Reading nanobody substitutions against a toad glutathione S-transferase

A tyrosine projecting from a helix lay at the heart of the modelled binding site, surrounded by side chains from a nanobody's framework and its binding loops, the CDRs. It belonged to the target, the C-terminal domain of glutathione S-transferase P 1 from Bufo bufo.

The target sequence was: NPREASLIDMVNDGVEDLRLKYLKMIYQNYENGKDDYVKALPTNLGHFERLLASNNEGKGFVVGAHISFADYNLVDLLHNHLVLAPDCLSGFPLLCAYVKRISSRPKLEAYLSSDAHKKRPI

The starting nanobody was: ELQLVESGGGLVQAGGSLTVSCAASGRTFSIKMMGWSRQAPGKERELVAVIMWSRRIYYADTVKGRFTISRDNAKNTLYLQMNSLKPEDTAMYYCAAFYRGYPSRMYWGQGTQVTVSG

A model of the two together, with the target as the first chain:
């Protein structure tokens, strides 16, 4: 579906925009920039909450009826942000449920479980 | 306590290659991301490359296609292979790790100097 493919690309671009802001904060200005970044986070996450709400009342995927690479990329971004600020999803019930729902899928669990082996150094 | 020690820096001619390494030791089980930043004299610290806990890799536009980040879990070592080096790549290269704790922390190595001449 070309319309869905275009929407998936738009969502993924938005995920990457926030990821770049996050990485720059972490690797260029963490000590002085963390608090301001976290204060601004509800605005940025709100965009994704509204996007999710517009598809199947937020009970499905970010676009359409099937999981796509945009869902995996968004969930990865959200996990990064939960590490930074554990309470950051408390105002976003659809994103909270979404993270749990996508994270418990067998393929994603296998992927995340492989990363759990990194309790060892690197 | 998590410790990061960089090595492998040095002087190299423009167009050449160099690999820098970062050995991680100590309390390492909660590292979520590792990466490289660099800082030239008089400039702000610049992101170079990151391996995320999901194994997704990000490169700064200035190094994309020329630099490769990788890790060796058996040796607890992060690498940055730098090819097609330019004088503009001259900087102190820092290894960094984002450690999940309460609070979460960034850990930085002491840096390794890379100087590209010519």
């Amino acid at each position: 579906n070309p319309r869905e493919a275009s929407l998936i690309d738009m969502v993924n671009d938005g995920v990457e925009d926030l990821r770049l802001k996050y990485l720059k904060m972490i690797y260029q200005n963490y000590e002085n920039g963390k608090d301001d970044y976290v204060k601004a986070l509800p605005t940025n996450l709100g965009h994704f909450e509204r996007l999710l709400a517009s598809n199947n009342e937020g009970k499905g995927f970010v676009v359409g009826a099937h999981i796509s690479f945009a869902d995996y990329n968004l969930v990865d971004l959200l996990h990064n942000h939960l590490v930074l600020a554990p309470d950051c999803l408390s105002g976003f019930p659809l994103l909270c449920a979404y993270v749990k729902r996508i994270s418990s899928r067998p393929k994603l669990e296998a992927y995340l479980s492989s990363d759990a082996h990194k309790k060892r150094p690197i | 306590e998590l410790q990061l020690v960089e090595s492998g820096g040095g002087l190299v001619q423009a167009g050449g290659s160099l690999t820098v390494s970062c050995a991680a030791s100590g309390r390492t089980f909660s590292i979520k991301m590792m990466g490289w930043s660099r800082q030239a004299p008089g400039k702000e610290r610049e992101l170079v490359a990151v391996i995320m806990w999901s194994r997704r890799i990000y490169y700064a536009d200035t190094v994309k296609g020329r630099f490769t980040i990788s890790r060796d879990n058996a040796k607890n070592t992060l690498y940055l292979q730098m090819n097609s080096l330019k004088p503009e790549d001259t900087a102190m290269y820092y290894c960094a790790a984002f450690y999940r704790g309460y609070p979460s922390r960034m850990y930085w190595g002491q840096g390794t100097q890379v100087t590209v001449s010519g």

All structures and binding outcomes here were estimated computationally, and none was measured. Numbering runs sequentially along each chain and follows no antibody scheme.

The tyrosine, target Y27, initially touched binder S37, L47, V50, A96, M106 and W108. Elsewhere, binder R56 formed a salt bridge with target E16, and CDR3 reached target Y30 and V83. Each variant was made from and compared with the reference, the best design so far.

For binding to the target, Y58F in CDR2 was predicted to be inconsequential. Phenylalanine rested against target L20 and L23 just as tyrosine had, suggesting that these leucines needed the ring more than its hydroxyl. The starting design remained the reference.

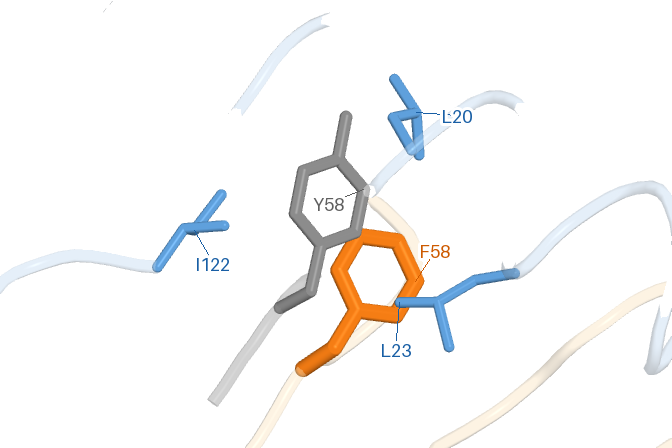
Binder Y58F is shown with the old side chain in gray, the new one in orange, and target L20, L23 and I122 in blue. Here and below, any dashes link polar atoms that lie close in one sampled model; the discussion ignores those that don't recur across predictions.

The CDR3 variant M106K roughly matched the reference in the calculations. Methionine had lain against target I26, Y27 and Y30, whereas lysine only grazed Y27. The binder shifted, losing the hydrogen bond from its S37 to the target Y27 backbone, while its W53 gained packing against target F69 and N73. Such gains may have offset the losses. Methionine was kept.

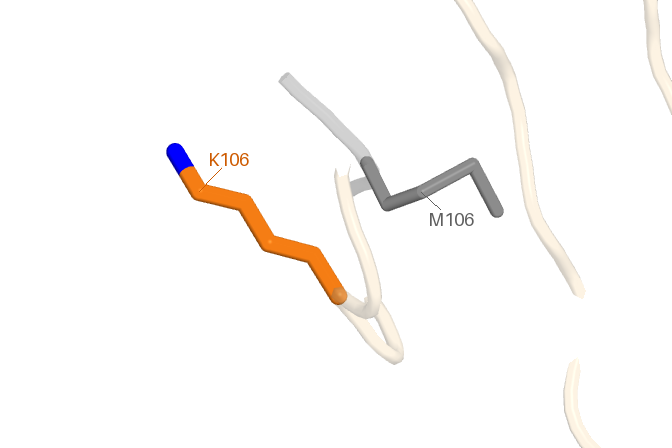
Binder M106K is shown with the old binder laid onto the new pose and no target residue near enough to draw.

Predicted affinity improved after S104P in CDR3. Serine had hydrogen-bonded to target Y30 and the V83 backbone, while proline only brushed target Y30, K34 and V83. Binder M33 gained packing against target Y27, and binder R56 lost its hydrogen bond to target N73. Proline restricts backbone motion, so a better-organized loop may have outweighed the lost bonds. This variant became the reference.

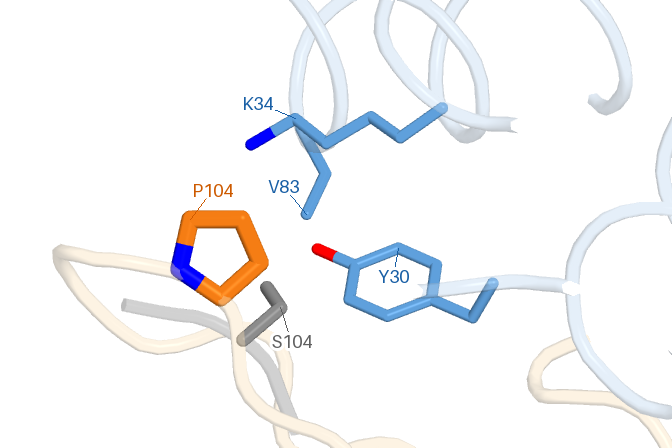
Binder S104P is shown beside target Y30, K34 and V83.

F98W in CDR3 was binding-neutral in the model. Phenylalanine had contacted target I26 and Y30, but tryptophan met target N80 with the binder docked differently. The tie therefore compared two arrangements and did not show that the larger ring fitted the original site. The reference stood.

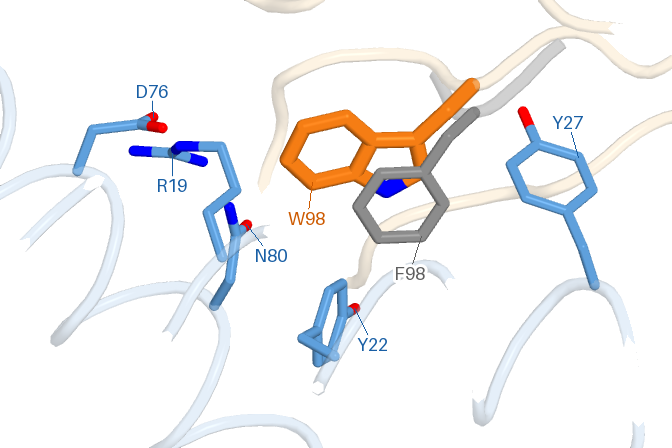
Binder F98W is shown with target R19, Y22, Y27, D76 and N80, the old binder overlaid on the new pose.

The calculations indicated that G35L in CDR1 disfavored complex formation. Glycine had made slight contact with target Y27, whereas leucine skimmed target L23 in a different pose. Glycine has no side chain, and adding a bulky one probably crowded the space occupied by the tyrosine. Glycine was retained.

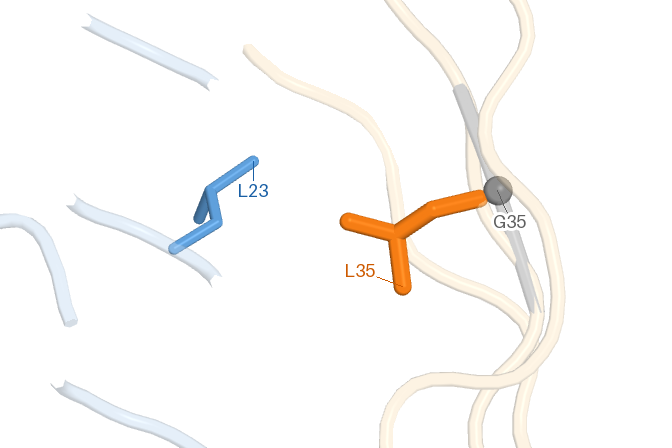
Binder G35L is shown near target L23, with the old binder laid onto the new pose.

The binding outlook for F98E was computed to be neutral. Ring packing against target I26 and Y30 gave way to faint glutamate contacts with target Y22, L23 and N80 as the binder repositioned. These contacts did not explain why losing the ring cost so little. The substitution was not adopted.

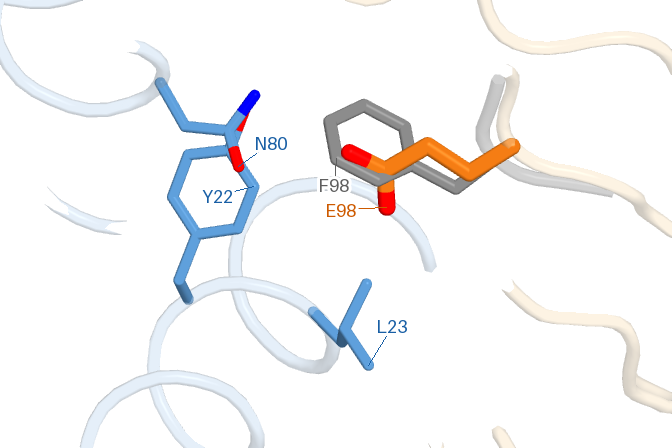
Binder F98E is shown with target Y22, L23 and N80, the old binder superimposed on the new pose.

Y58H was predicted to harm binding. In the current reference, tyrosine covered target L20, L23 and I122, but histidine held only L23. Its smaller, more polar ring was probably a poorer partner for this hydrophobic patch, and tyrosine stayed.

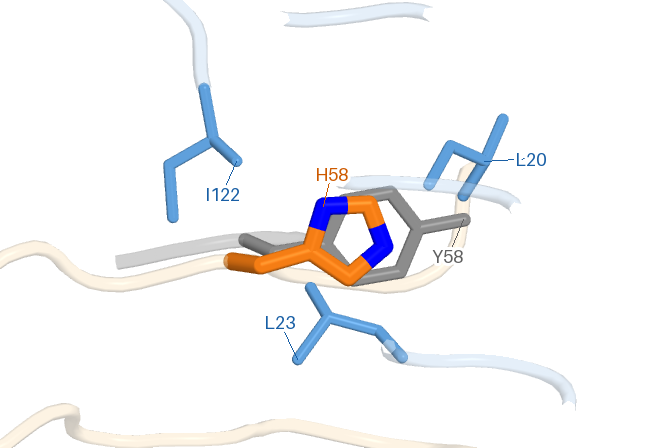
Binder Y58H is shown alongside target L20, L23 and I122.

The CDR2 variant V50N outperformed the reference in predicted binding. Valine had simply leaned on target Y27, while asparagine contacted both L23 and Y27 and hydrogen-bonded to the tyrosine. The backbones of binder M34 and G35 also gained hydrogen bonds to target Y27, although binder S37 lost its own, and binder K32 settled against target V83.

A partly buried tyrosine benefits from polar partners as well as cover for its ring, and the compact amide plausibly supplied both. V50N joined S104P in the reference.

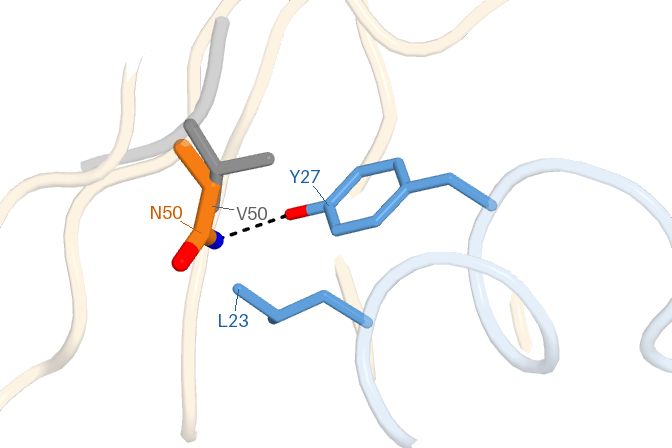
Binder V50N is shown next to target L23 and Y27.

Modelled affinity rose after K32S in CDR1. Lysine had rested on target V83, whereas serine made no lasting target contact. Around target Y27, the binder gained a backbone hydrogen bond from M33, recovered the one from S37 and lost the one from G35. Binder W53 reached target N80, while binder S54 lost its bond to target D76. The benefit seemed indirect, perhaps because a shorter side chain let neighboring residues settle. K32S was carried forward.

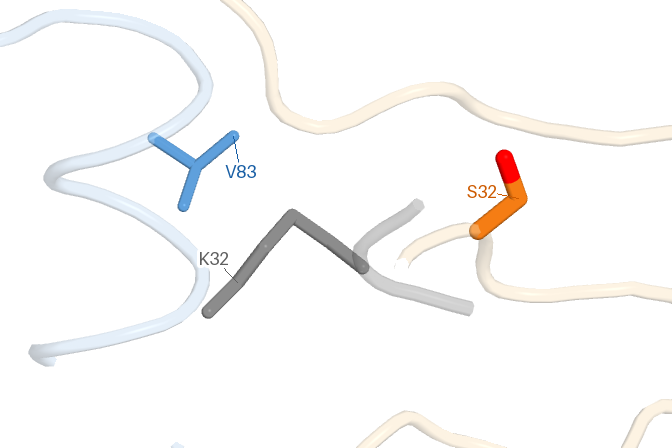
Binder K32S is shown with target V83.

Y58F, made on this updated reference, was neutral for predicted binding. Phenylalanine kept the contacts with target L20 and L23 but lost the one with I122. The leucine pair thus appeared to be the more important part of the patch. The reference kept its tyrosine.

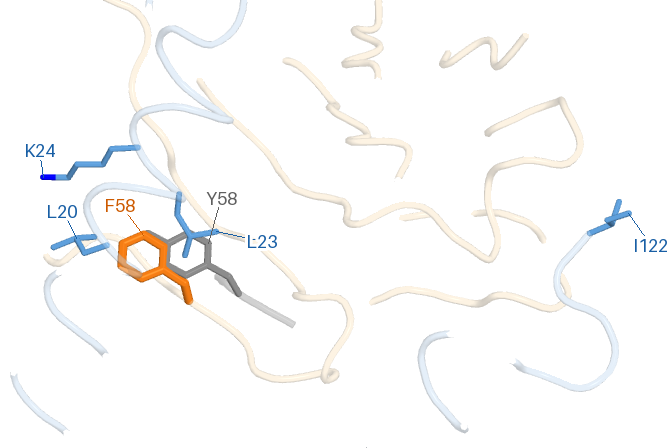
Binder Y58F is shown among target L20, L23, K24 and I122.

According to the calculations, S54V in CDR2 strongly disfavored complex formation. Serine had sat lightly against target D76, L112, H117 and K118, while valine pressed on L112. Binder R100 gained a hydrogen bond to target N80, but binder R55 came close to the similarly positive target K118. That repulsion, together with a branched nonpolar group in largely polar surroundings, may have caused the loss. Serine was kept.

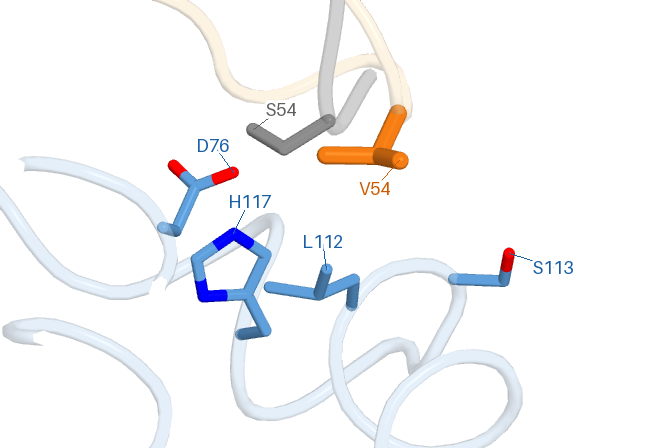
Binder S54V is shown beside target D76, L112, S113 and H117.

For N50L, the computed binding outlook was strongly negative. Asparagine's hydrogen bond and packing with target Y27 disappeared, and leucine met target L23 in another docking arrangement. Leucine is roughly similar in shape but has no polar side-chain atoms, which pointed to the amide as the useful feature. The reference was unchanged.

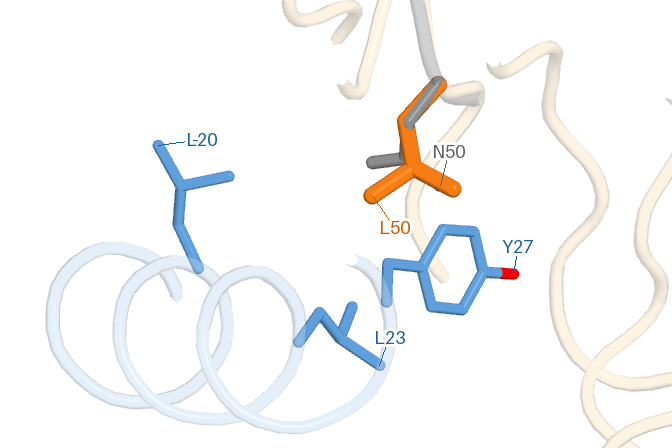
Binder N50L is shown with target L20, L23 and Y27, the old binder overlaid on the new pose.

Y58D was predicted to be very harmful to binding. Where tyrosine had spanned target L20, L23 and I122, aspartate reached only L20, and the binder took a different pose. A short, charged side chain is costly to bury against leucines, which may explain why it fared even worse than histidine had against its own reference. It was discarded.

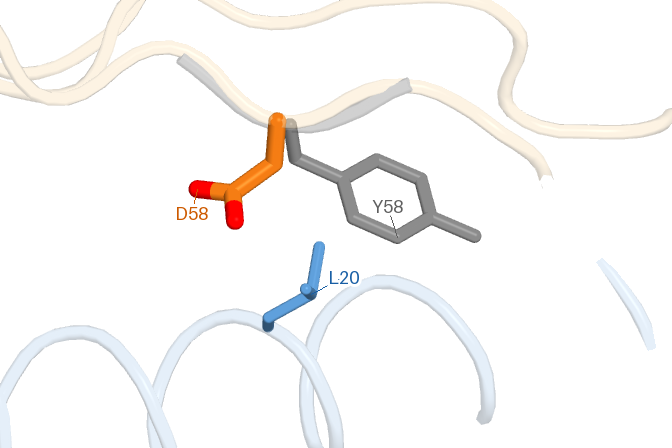
Binder Y58D is shown near target L20, with the old binder laid onto the new pose.

The S54R variant underperformed the reference in the model. In place of serine's light contacts, arginine formed a salt bridge with target E109 and lay along L112. However, binder M33 lost its backbone hydrogen bond to target Y27, and binder W53 left target N80. The salt bridge may have repaid only part of the cost of fitting a long side chain here. Serine stayed.

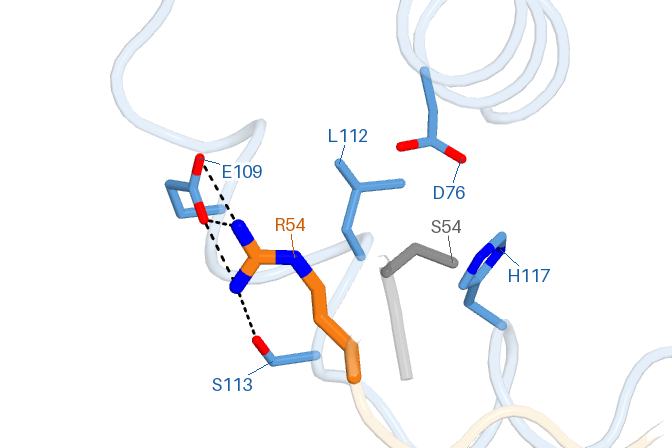
Binder S54R is shown among target D76, E109, L112, S113 and H117.

Expected affinity fell after P104M. Proline had only skirted target Y30, V83 and L84, whereas methionine made fuller contact with V83 and L84. Binder S54 regained its hydrogen bond to target D76, but binder S37 lost its bond to the target Y27 backbone. Proline had now outranked two residues that made firmer contacts, supporting a role in shaping the loop, and it was retained.

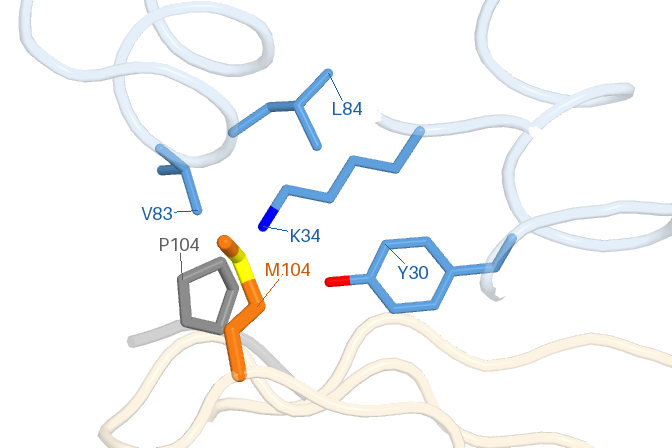
Binder P104M is shown alongside target Y30, K34, V83 and L84.

S54M was a large loss for predicted binding. Methionine packed against target D76 and L112, which serine had only brushed. Covering a carboxylate with a nonpolar group displaces water without supplying a new partner, a possible source of the penalty. Valine, arginine and methionine were all larger than serine and all fared worse, suggesting limited room. The reference stood.

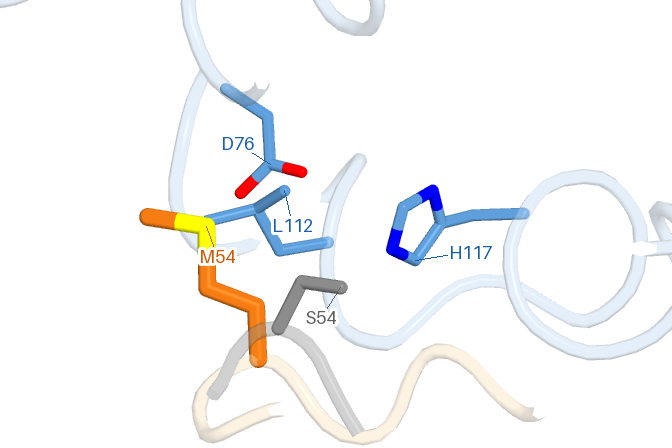
Binder S54M is shown next to target D76, L112 and H117.

The calculations indicated that N50F greatly disfavored complex formation. Asparagine's hydrogen bond and packing with target Y27 were lost, and phenylalanine found no consistent partner in the altered pose. Like leucine, it lacked the amide, and its ring was probably also too large for the space beside the tyrosine. Asparagine was kept.

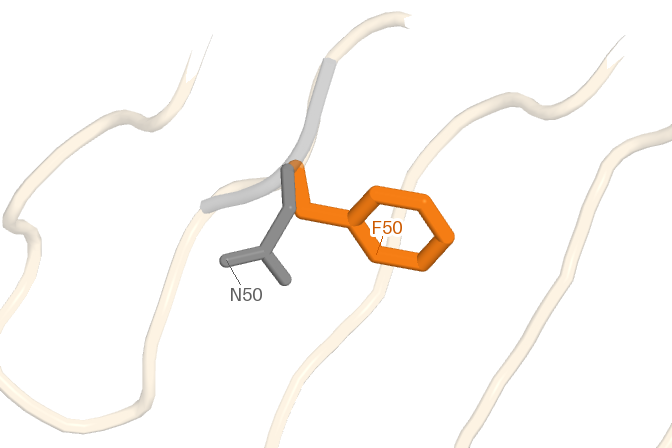
Binder N50F is shown with the old binder superimposed on the new pose and no target residue close enough to draw.

The best design overall was S104P+V50N+K32S, which ranked far above the start in predicted binding and had a confidently modelled interface.

Its sequence was: ELQLVESGGGLVQAGGSLTVSCAASGRTFSISMMGWSRQAPGKERELVANIMWSRRIYYADTVKGRFTISRDNAKNTLYLQMNSLKPEDTAMYYCAAFYRGYPPRMYWGQGTQVTVSG

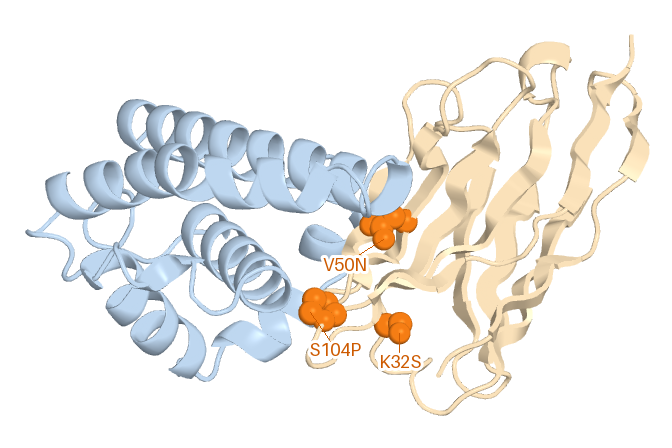
The whole final complex is shown with the target in pale blue, the binder in pale orange, and the side chains of S104P+V50N+K32S as orange spheres.

Taken together, the predictions favored a binder that enclosed target Y27 with both packing and hydrogen bonds. Binder M33, L47, A96, M106 and W108 supplied the cover, while N50, S37 and the backbones of M33 and M34 supplied polar partners. A compact amide was preferred at binder position 50, and glycine over leucine at 35. Beyond the tyrosine, target L20 and L23 were best served by tyrosine or phenylalanine at binder position 58. Binder R56 paired with target E16 and hydrogen-bonded to the backbones of target R120 and P121, though no variant tested its contribution.

The predictions also favored a small serine at binder positions 32 and 54 and proline at 104, none of which touched the target much. They argued against larger side chains at 54, leucine or phenylalanine at 50, and histidine or aspartate at 58. Substitutions at binder positions 98 and 106 moved the pose without a predicted gain. Extra contact at a substituted position was an unreliable guide, and the favored substitutions all came with new interactions around target Y27.